# Designing a nanobody against a DUF2239 protein

A tryptophan on a β-strand is the landmark of this site on a DUF2239 domain-containing protein from Pseudomonadota. Beside it lie leucines, a loop carrying an aspartate, and a helical surface. All structures and binding changes described here come from computation, not experiment.

Target: MNDPLKAPHALFEGSWLLVRGELRDVVREAVARAGTGADGRPLLLLDDRSGQSVDLDLRGDAAQVLERLRARFPPADAAAVPATRERGRPRLGVVAREVTLLPRHWEWLAAQPGGASAALRRLVEQARRADDGAGDLRQRREAQYRAMLALAGDLPGFEDASRALFAGDAAGFAAHLRQWPGDVGNYLASLSANDAG

Starting nanobody: EVQLQESGGGLVQAGGSLRLSCAASGSIFINNTMGWYRQAPGKQREVVAVISANGETYYVDSVKGRFTISRDNAKNTVYLQMNSLKPEDTAVYYCNVRYFYSPRYDEWGKGTLVTVSS

Predicted starting complex, target first:
């Protein structure tokens, strides 16, 4: 079970990364900075995984802020789904269902190694793997774009950097990131490498 | 793993100067933001100054114009020149490196005590 207060976040003041770590720790820092009388530079709290900014009500002490923040997340599995039954048949783990395809599709499937059923399982599995990979890449690009908009949306070169990002132009994107002030470029570059290191 | 070693702390009269140094062991210095933080007794640790890999600097308002952060990438060293010191600058000063690509988000030195007498 993932504790939402342990999810990785980043706290920015202008272009400067003040703290990065678990949401609970980042919120404590945000509250502390609000309490020091530090002036008018806005704090920006970003979710590392989604790139979304998190609006915080910083009234009170850190415990009060964290309690309000925890209440915004759904409780863990409060409506339990009934346990699934054990498999009733010990055959290969497949389930029969009726499908309708064009006659030429059936002819092609029947000619494949292992017959139509085996061929269809292979094709579905291949499509699932490809779709999962494309979906992950899309999600990472969207997270980078959201964070980039929040941190650099009014900076020169934002639109060119966005075009490079979505065109898959890694070298061009990196070149734009290096031109931005403070920690903005390094932070945004790090979102590409979150999973791989 | 990066190890950070601060030096240069000590006792100084108000209005005086000190220069803190922080030597980093390891090769990741040039791509990371380095900084100085301080903690007075009974208070939370606070930022004093940071310097990006590109040489841009940030200072907390209470030290602007008096403190200067700099880095020497060839020596893996970050410095804090502290001028016009005040008694309220008394604290343990910590060196920090901020990682962007590590499971650890930062690394801290052991600290060096600065005491400013009135």
């Amino acid at each position: 079970m993932n504790d939402p207060l342990k999810a990785p976040h980043a706290l920015f003041e202008g272009s400067w990364l003040l703290v990065r770590g678990e949401l609970r720790d980042v919120v404590r820092e945000a509250v502390a900075r609000a309490g020091t009388g530090a002036d008018g530079r806005p704090l920006l709290l970003l979710d590392d995984r989604s790139g979304q900014s998190v609006d915080l009500d910083l009234r009170g002490d850190a415990a009060q802020v964290l309690e309000r923040l925890r209440a915004r997340f759904p409780p863990a599995d409060a409506a339990a789904v009934p346990a699934t039954r054990e498999r009733g048949r010990p055959r290969l783990g497949v389930v029969a269902r009726e499908v309708t395809l064009l006659p030429r599709h059936w002819e092609w499937l029947a000619a494949q190694p292992g017959g139509a059923s085996a061929a269809l399982r292979r094709l579905v599995e291949q499509a699932r793997r490809a779709d999962d990979g494309a979906g992950d890449l899309r999600q990472r690009r969207e997270a980078q774009y959201r964070a980039m908009l929040a941190l650099a949306g009014d900076l020169p070169g934002f639109e060119d950097a966005s075009r490079a990002l979505f065109a898959g132009d890694a070298a061009g994107f990196a070149a734009h990131l290096r031109q931005w002030p403070g920690d903005v470029g390094n932070y945004l570059a790090s979102l590409s490498a979150n999973d791989a290191g | 793993e990066v190890q950070l070693q601060e030096s240069g702390g000590g006792l100084v009269q108000a209005g005086g100067s000190l220069r803190l140094s922080c030597a980093a062991s390891g090769s990741i210095f040039i791509n990371n933001t380095m900084g100085w933080y301080r903690q007075a007794p009974g208070k939370q640790r606070e930022v004093v100054a940071v310097i990006s890999a590109n040489g841009e600097t940030y200072y907390v308002d209470s030290v602007k114009g008096r403190f200067t952060i700099s880095r020497d990438n060839a020596k893996n060293t970050v410095y804090l020149q502290m001028n016009s010191l005040k008694p309220e600058d008394t604290a343990v000063y910590y060196c920090n490196v901020r990682y962007f690509y590590s499971p650890r988000y930062d690394e801290w030195g052991k600290g060096t005590l600065v005491t400013v007498s009135s």

Numbering runs sequentially along each chain, without an antibody scheme. Initially, the binder's CDR2 gathers around the target tryptophan, W16, while CDR3 reaches along the strand and onto a helix. Each trial modifies the current lead, the best design so far, and is compared with it.

## 1. Y99P/R104Y

In CDR3, Y99 grazes the target's R20, and R104 has no steady partner. Replacing both is predicted to be harmful. The variant has no reliable pose, a result that these sparse contacts do not explain.

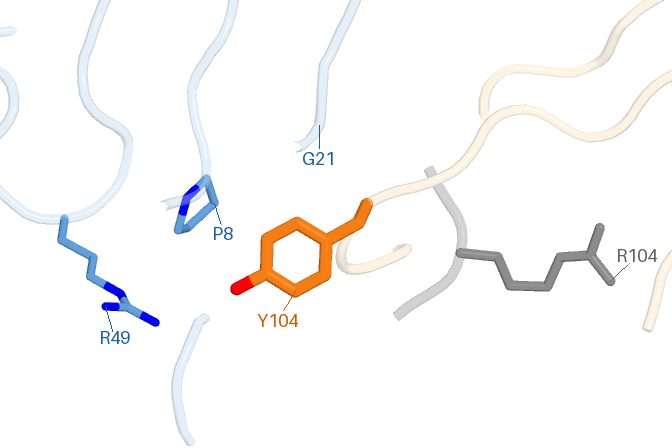
R104Y near target P8, G21 and R49, with the old side chain gray, the new one orange and target residues blue. Only one of the repeated predictions is pictured each time, with dashes for its possible hydrogen bonds; a bond that most other predictions lack is treated as absent in the text.

## 2. T57L/R98V

T57 in CDR2 brushes target W16, while R98 in CDR3 lies against L17 and hydrogen-bonds to the backbone of L17 and L18. Predicted binding is reduced, and the binder cannot be placed with confidence. Valine's side chain donates no hydrogen bonds, so a lost grip on the strand may contribute.

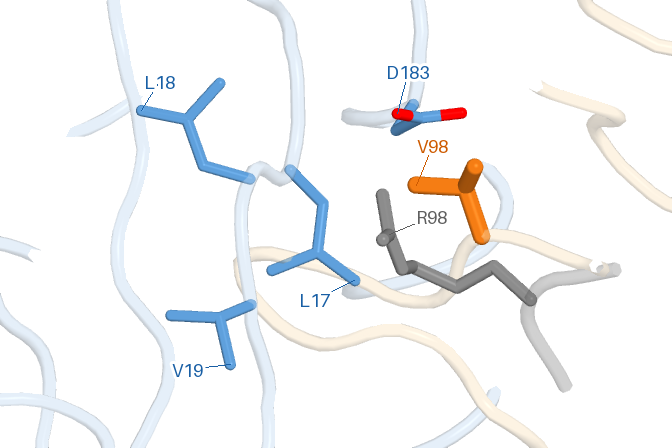
R98V with target L17, L18 and D183.

## 3. E56M/T57V

In CDR2, E56 rests against target W16 and P181 and hydrogen-bonds to the G182 backbone; T57 only skims W16. The variant is predicted to bind worse. Its placement is uncertain, perhaps because methionine preserves glutamate's length but not its polar grip on the loop.

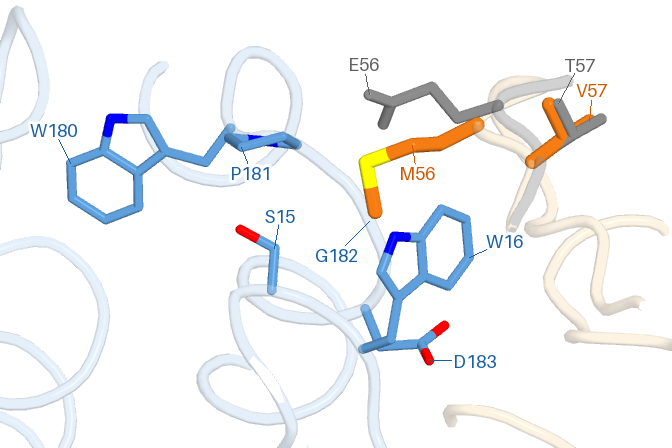
E56M/T57V with target W16, P181 and G182.

## 4. I51D/E56A/F100V

I51 in CDR2 makes no lasting contact, E56 links target W16 to the G182 loop, and F100 in CDR3 lies against L17, D183, N186 and Y187. Together the replacements are predicted to destabilize the complex. No dependable pose emerges. Two contact residues shrink, and aspartate puts a charge where the nanobody fold usually buries a hydrophobe; any of these could matter.

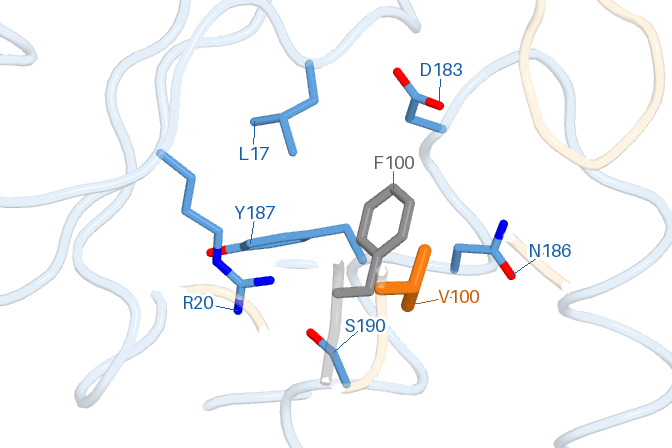
F100V with target L17, D183, N186 and Y187.

## 5. Y58M/Y99W/F100K

Y58 in CDR2 hydrogen-bonds to target E13 and R33 and leans on W16 and R41. Y99 grazes R20, and F100 sits between strand and helix. This combination is predicted to be harmful, with no settled binding mode. Flexible methionine and lysine probably substitute poorly for flat rings, and methionine lacks tyrosine's hydroxyl.

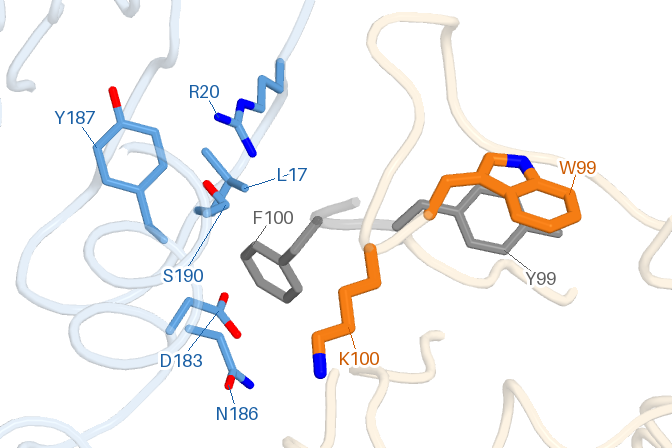
F100K/Y99W with target L17, R20, N186 and Y187.

## 6. N31D/Y99P

N31 in CDR1 lightly touches target N186, as Y99 does R20. Predicted binding is greatly improved, and this variant becomes the current lead.

D31 forms a salt bridge with target R178 and a backbone hydrogen bond to N186, which P99 just brushes. The pose shifts: F100 leaves L17 and D183 for the helical surface around L177, while Y105 settles between strand and helix. R98 loses its bond to L18 but pairs with D183. In the framework, Q44 hydrogen-bonds to the target's D25 backbone and V47 meets L18.

The new charge pair plausibly anchors this arrangement, and proline may stiffen CDR3. Y99P also appeared in trial 1, so it does not guarantee a gain, but neither replacement is tested alone.

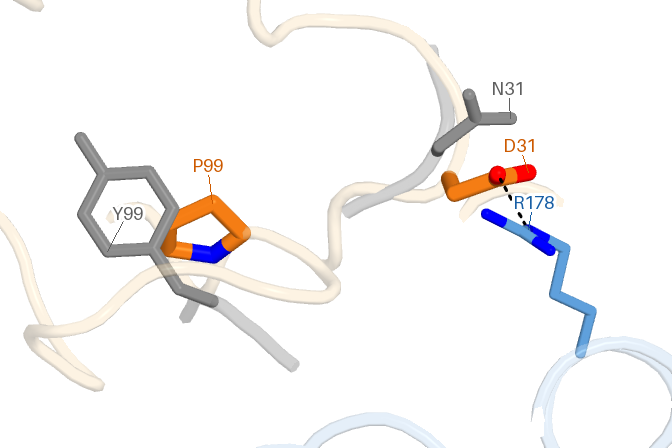
N31D/Y99P with target R178, the old binder overlaid on the new pose.

## 7. N32D/S102Y

N32 in CDR1 and S102 in CDR3 make glancing contact with target N186 and A193, respectively. The pair of replacements is predicted to bind worse than the current lead. D32 still only grazes N186, finding no positive partner, and Y102 skims A189 and S192. Binder Y101 gains a hydrogen bond to R178, while Y58 stops packing against E13. These small shifts offer no clear explanation.

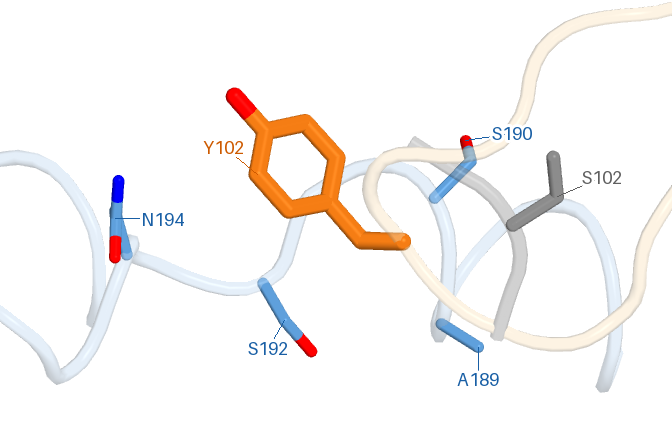
S102Y with target A189, S190 and S192.

## 8. E56Y/Y58H/Y105M

E56 and Y58 flank target W16, bonding to G182 and to E13 and R33, respectively. Y105 in CDR3 nestles among L17, R20, N186, Y187 and S190. Predicted binding is sharply reduced, and no trustworthy pose remains. Histidine may be too short for Y58's bonds, tyrosine may crowd position 56, and methionine removes a ring from the cleft.

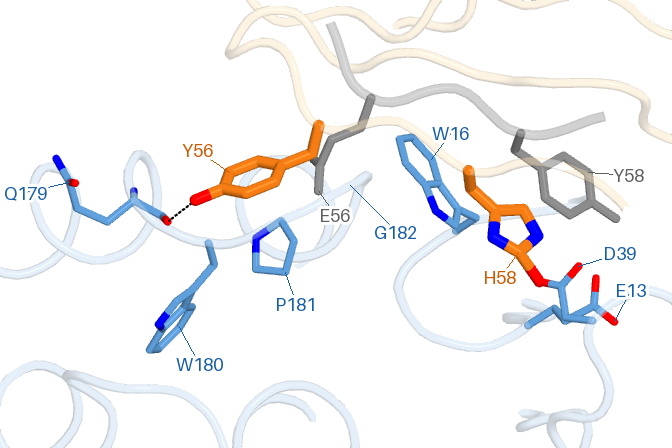
Y58H/E56Y with target E13, W16, P181 and G182.

## 9. R98E/Y105Q

R98 bonds to the target's L17 backbone and forms a salt bridge with D183, while Y105 fills the neighboring cleft. Changing both is predicted to destabilize the complex severely. The binder finds no consistent position. Glutamate would face a like charge at D183, and glutamine offers less nonpolar surface than tyrosine.

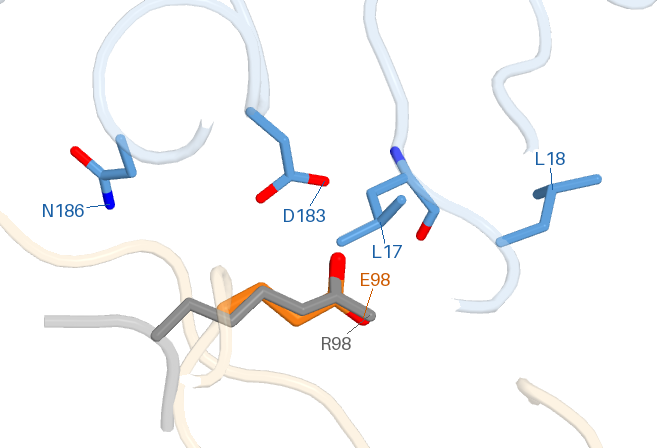
R98E with target L17, L18, D183 and N186.

## 10. S52L/Y58Q/S102A

S52 in CDR2 sits against target W16, Y58 covers E13, W16 and L18, and S102 grazes A193. The variant is predicted to bind much worse, and its orientation is unresolved. Leucine may be too bulky beside the tryptophan, while glutamine can hydrogen-bond but cannot supply Y58's aromatic face.

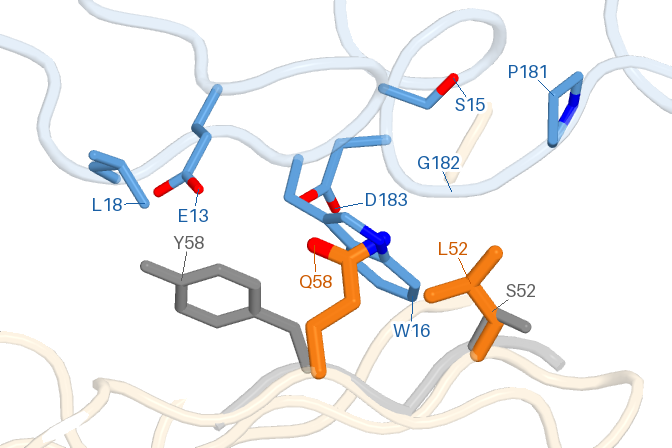
Y58Q/S52L with target E13, W16 and L18.

## 11. Y58D/F100T/Y101F

Y58 bonds to target E13 and R33. F100 lies on A174, L177, R178, G185, N186 and A189, while Y101 skims A170 and A189. This set is predicted to be very harmful, leaving no credible pose. Aspartate could repel E13, and threonine is probably too small to cover the helical patch.

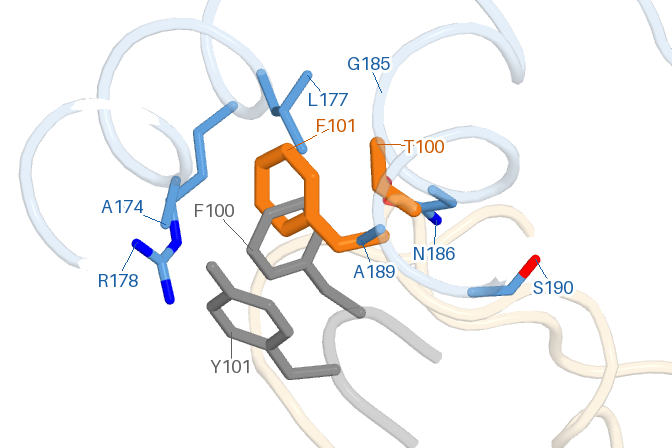
F100T/Y101F with target A174, L177, R178 and A189.

## 12. T57F/F100R/Y105D

T57 brushes target W16, while F100 and Y105 lie on either side of N186. Predicted binding is greatly reduced. No pose can be assigned confidently. A likely cost is placing charges where rings were packed, with arginine also approaching the target's R178.

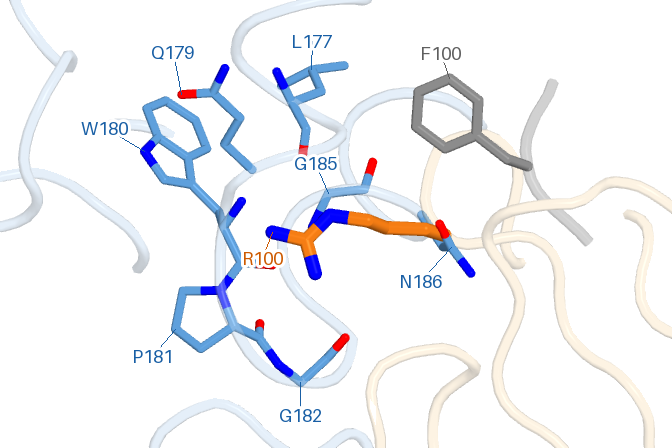
F100R with target L177, G185 and N186.

## 13. T33Y/E56I/P103L

T33 in CDR1 hydrogen-bonds to target D183, E56 bonds to the G182 backbone, and P103 in CDR3 grazes A193. The resulting nanobody is predicted to bind far worse and has no well-defined placement. Both links to the target loop are probably at risk: isoleucine's side chain cannot hydrogen-bond, and tyrosine's hydroxyl sits much farther out than threonine's.

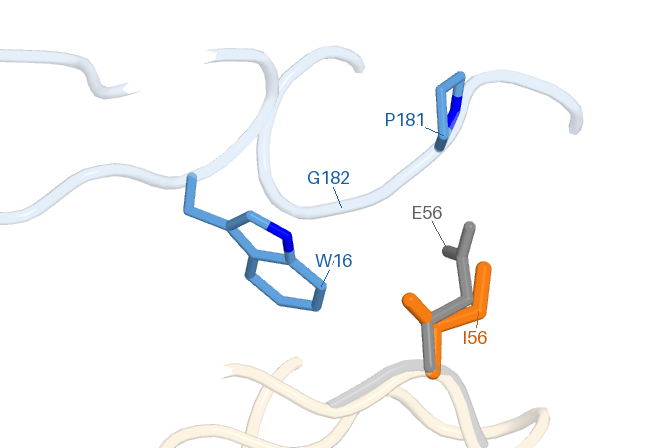
E56I with target W16, P181 and G182.

## 14. T33I/Y105M

T33 donates a hydrogen bond to target D183, and Y105 spans the cleft from L17 to S190. These replacements are predicted to destabilize the complex.

I33 touches D183 without bonding, and M105 only skims L17, L18 and R20. Binder P103 moves against N186 and S190, but Y37 loses its bond to the L18 backbone, and Q44 and R98 lose packing on D25 and L17. The missing hydroxyl at 33 and the emptier cleft could both contribute.

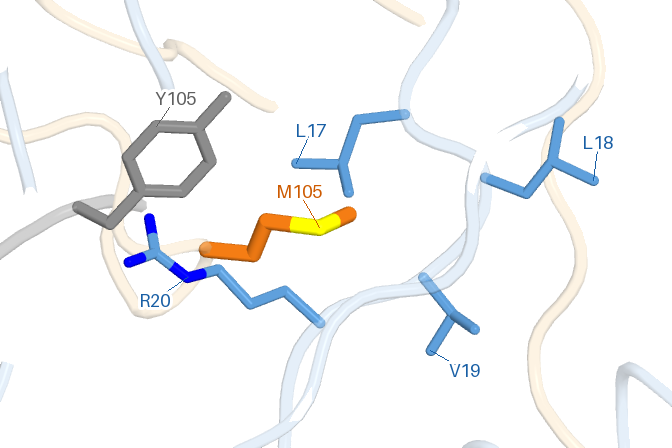
Y105M with target L17, L18 and R20, the old binder overlaid on the new pose.

## 15. S52G/P103G/Y105F

S52 rests on target W16, P103 grazes A193, and Y105 occupies the cleft. The combination is predicted to be helpful and becomes the current lead.

F105 keeps the tyrosine's contacts, suggesting that the ring matters more than the hydroxyl. G52 only brushes W16, G103 has no steady partner, and E56 no longer packs against P181. Contacts alone do not explain the gain; the glycines might relieve strain, but no replacement can be credited individually.

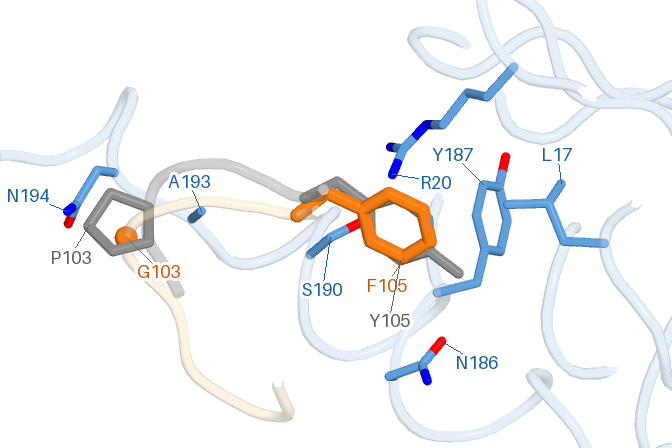
Y105F/P103G with target L17, R20, N186, Y187 and S190.

## What this target wants

The best design, from trial 15, carries N31D/S52G/Y99P/P103G/Y105F. It has a confidently modelled interface and is predicted to bind far better than the starting nanobody.

Final nanobody: EVQLQESGGGLVQAGGSLRLSCAASGSIFIDNTMGWYRQAPGKQREVVAVIGANGETYYVDSVKGRFTISRDNAKNTVYLQMNSLKPEDTAVYYCNVRPFYSGRFDEWGKGTLVTVSS

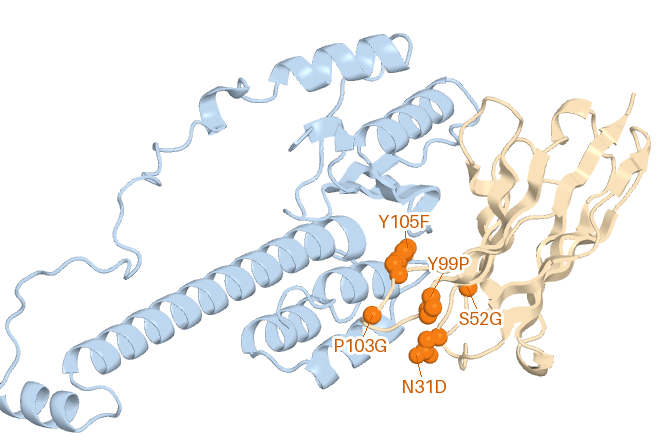
The final complex, with the target pale blue, the binder pale orange and side chains differing from the start as orange spheres.

The predictions favor complementary charges: binder D31 opposite target R178, and binder R98 opposite D183 and the L17 backbone. They also favor aromatic rings, with Y58 on W16 and bonding to E13 and R33, F100 on the helical patch around L177, and F105 between strand and helix.

Small, polar T33 and acidic E56 hold the target's G182–D183 loop, and position 52 appears best kept small beside W16. Binder Y37, Q44, V47 and V50 extend the interface across L18, D25 and W16.

The predictions disfavor losing the rings at 58, 100 or 105, replacing R98, or making 33 or 56 hydrophobic. Because every trial combines replacements, these preferences for individual positions remain inferences.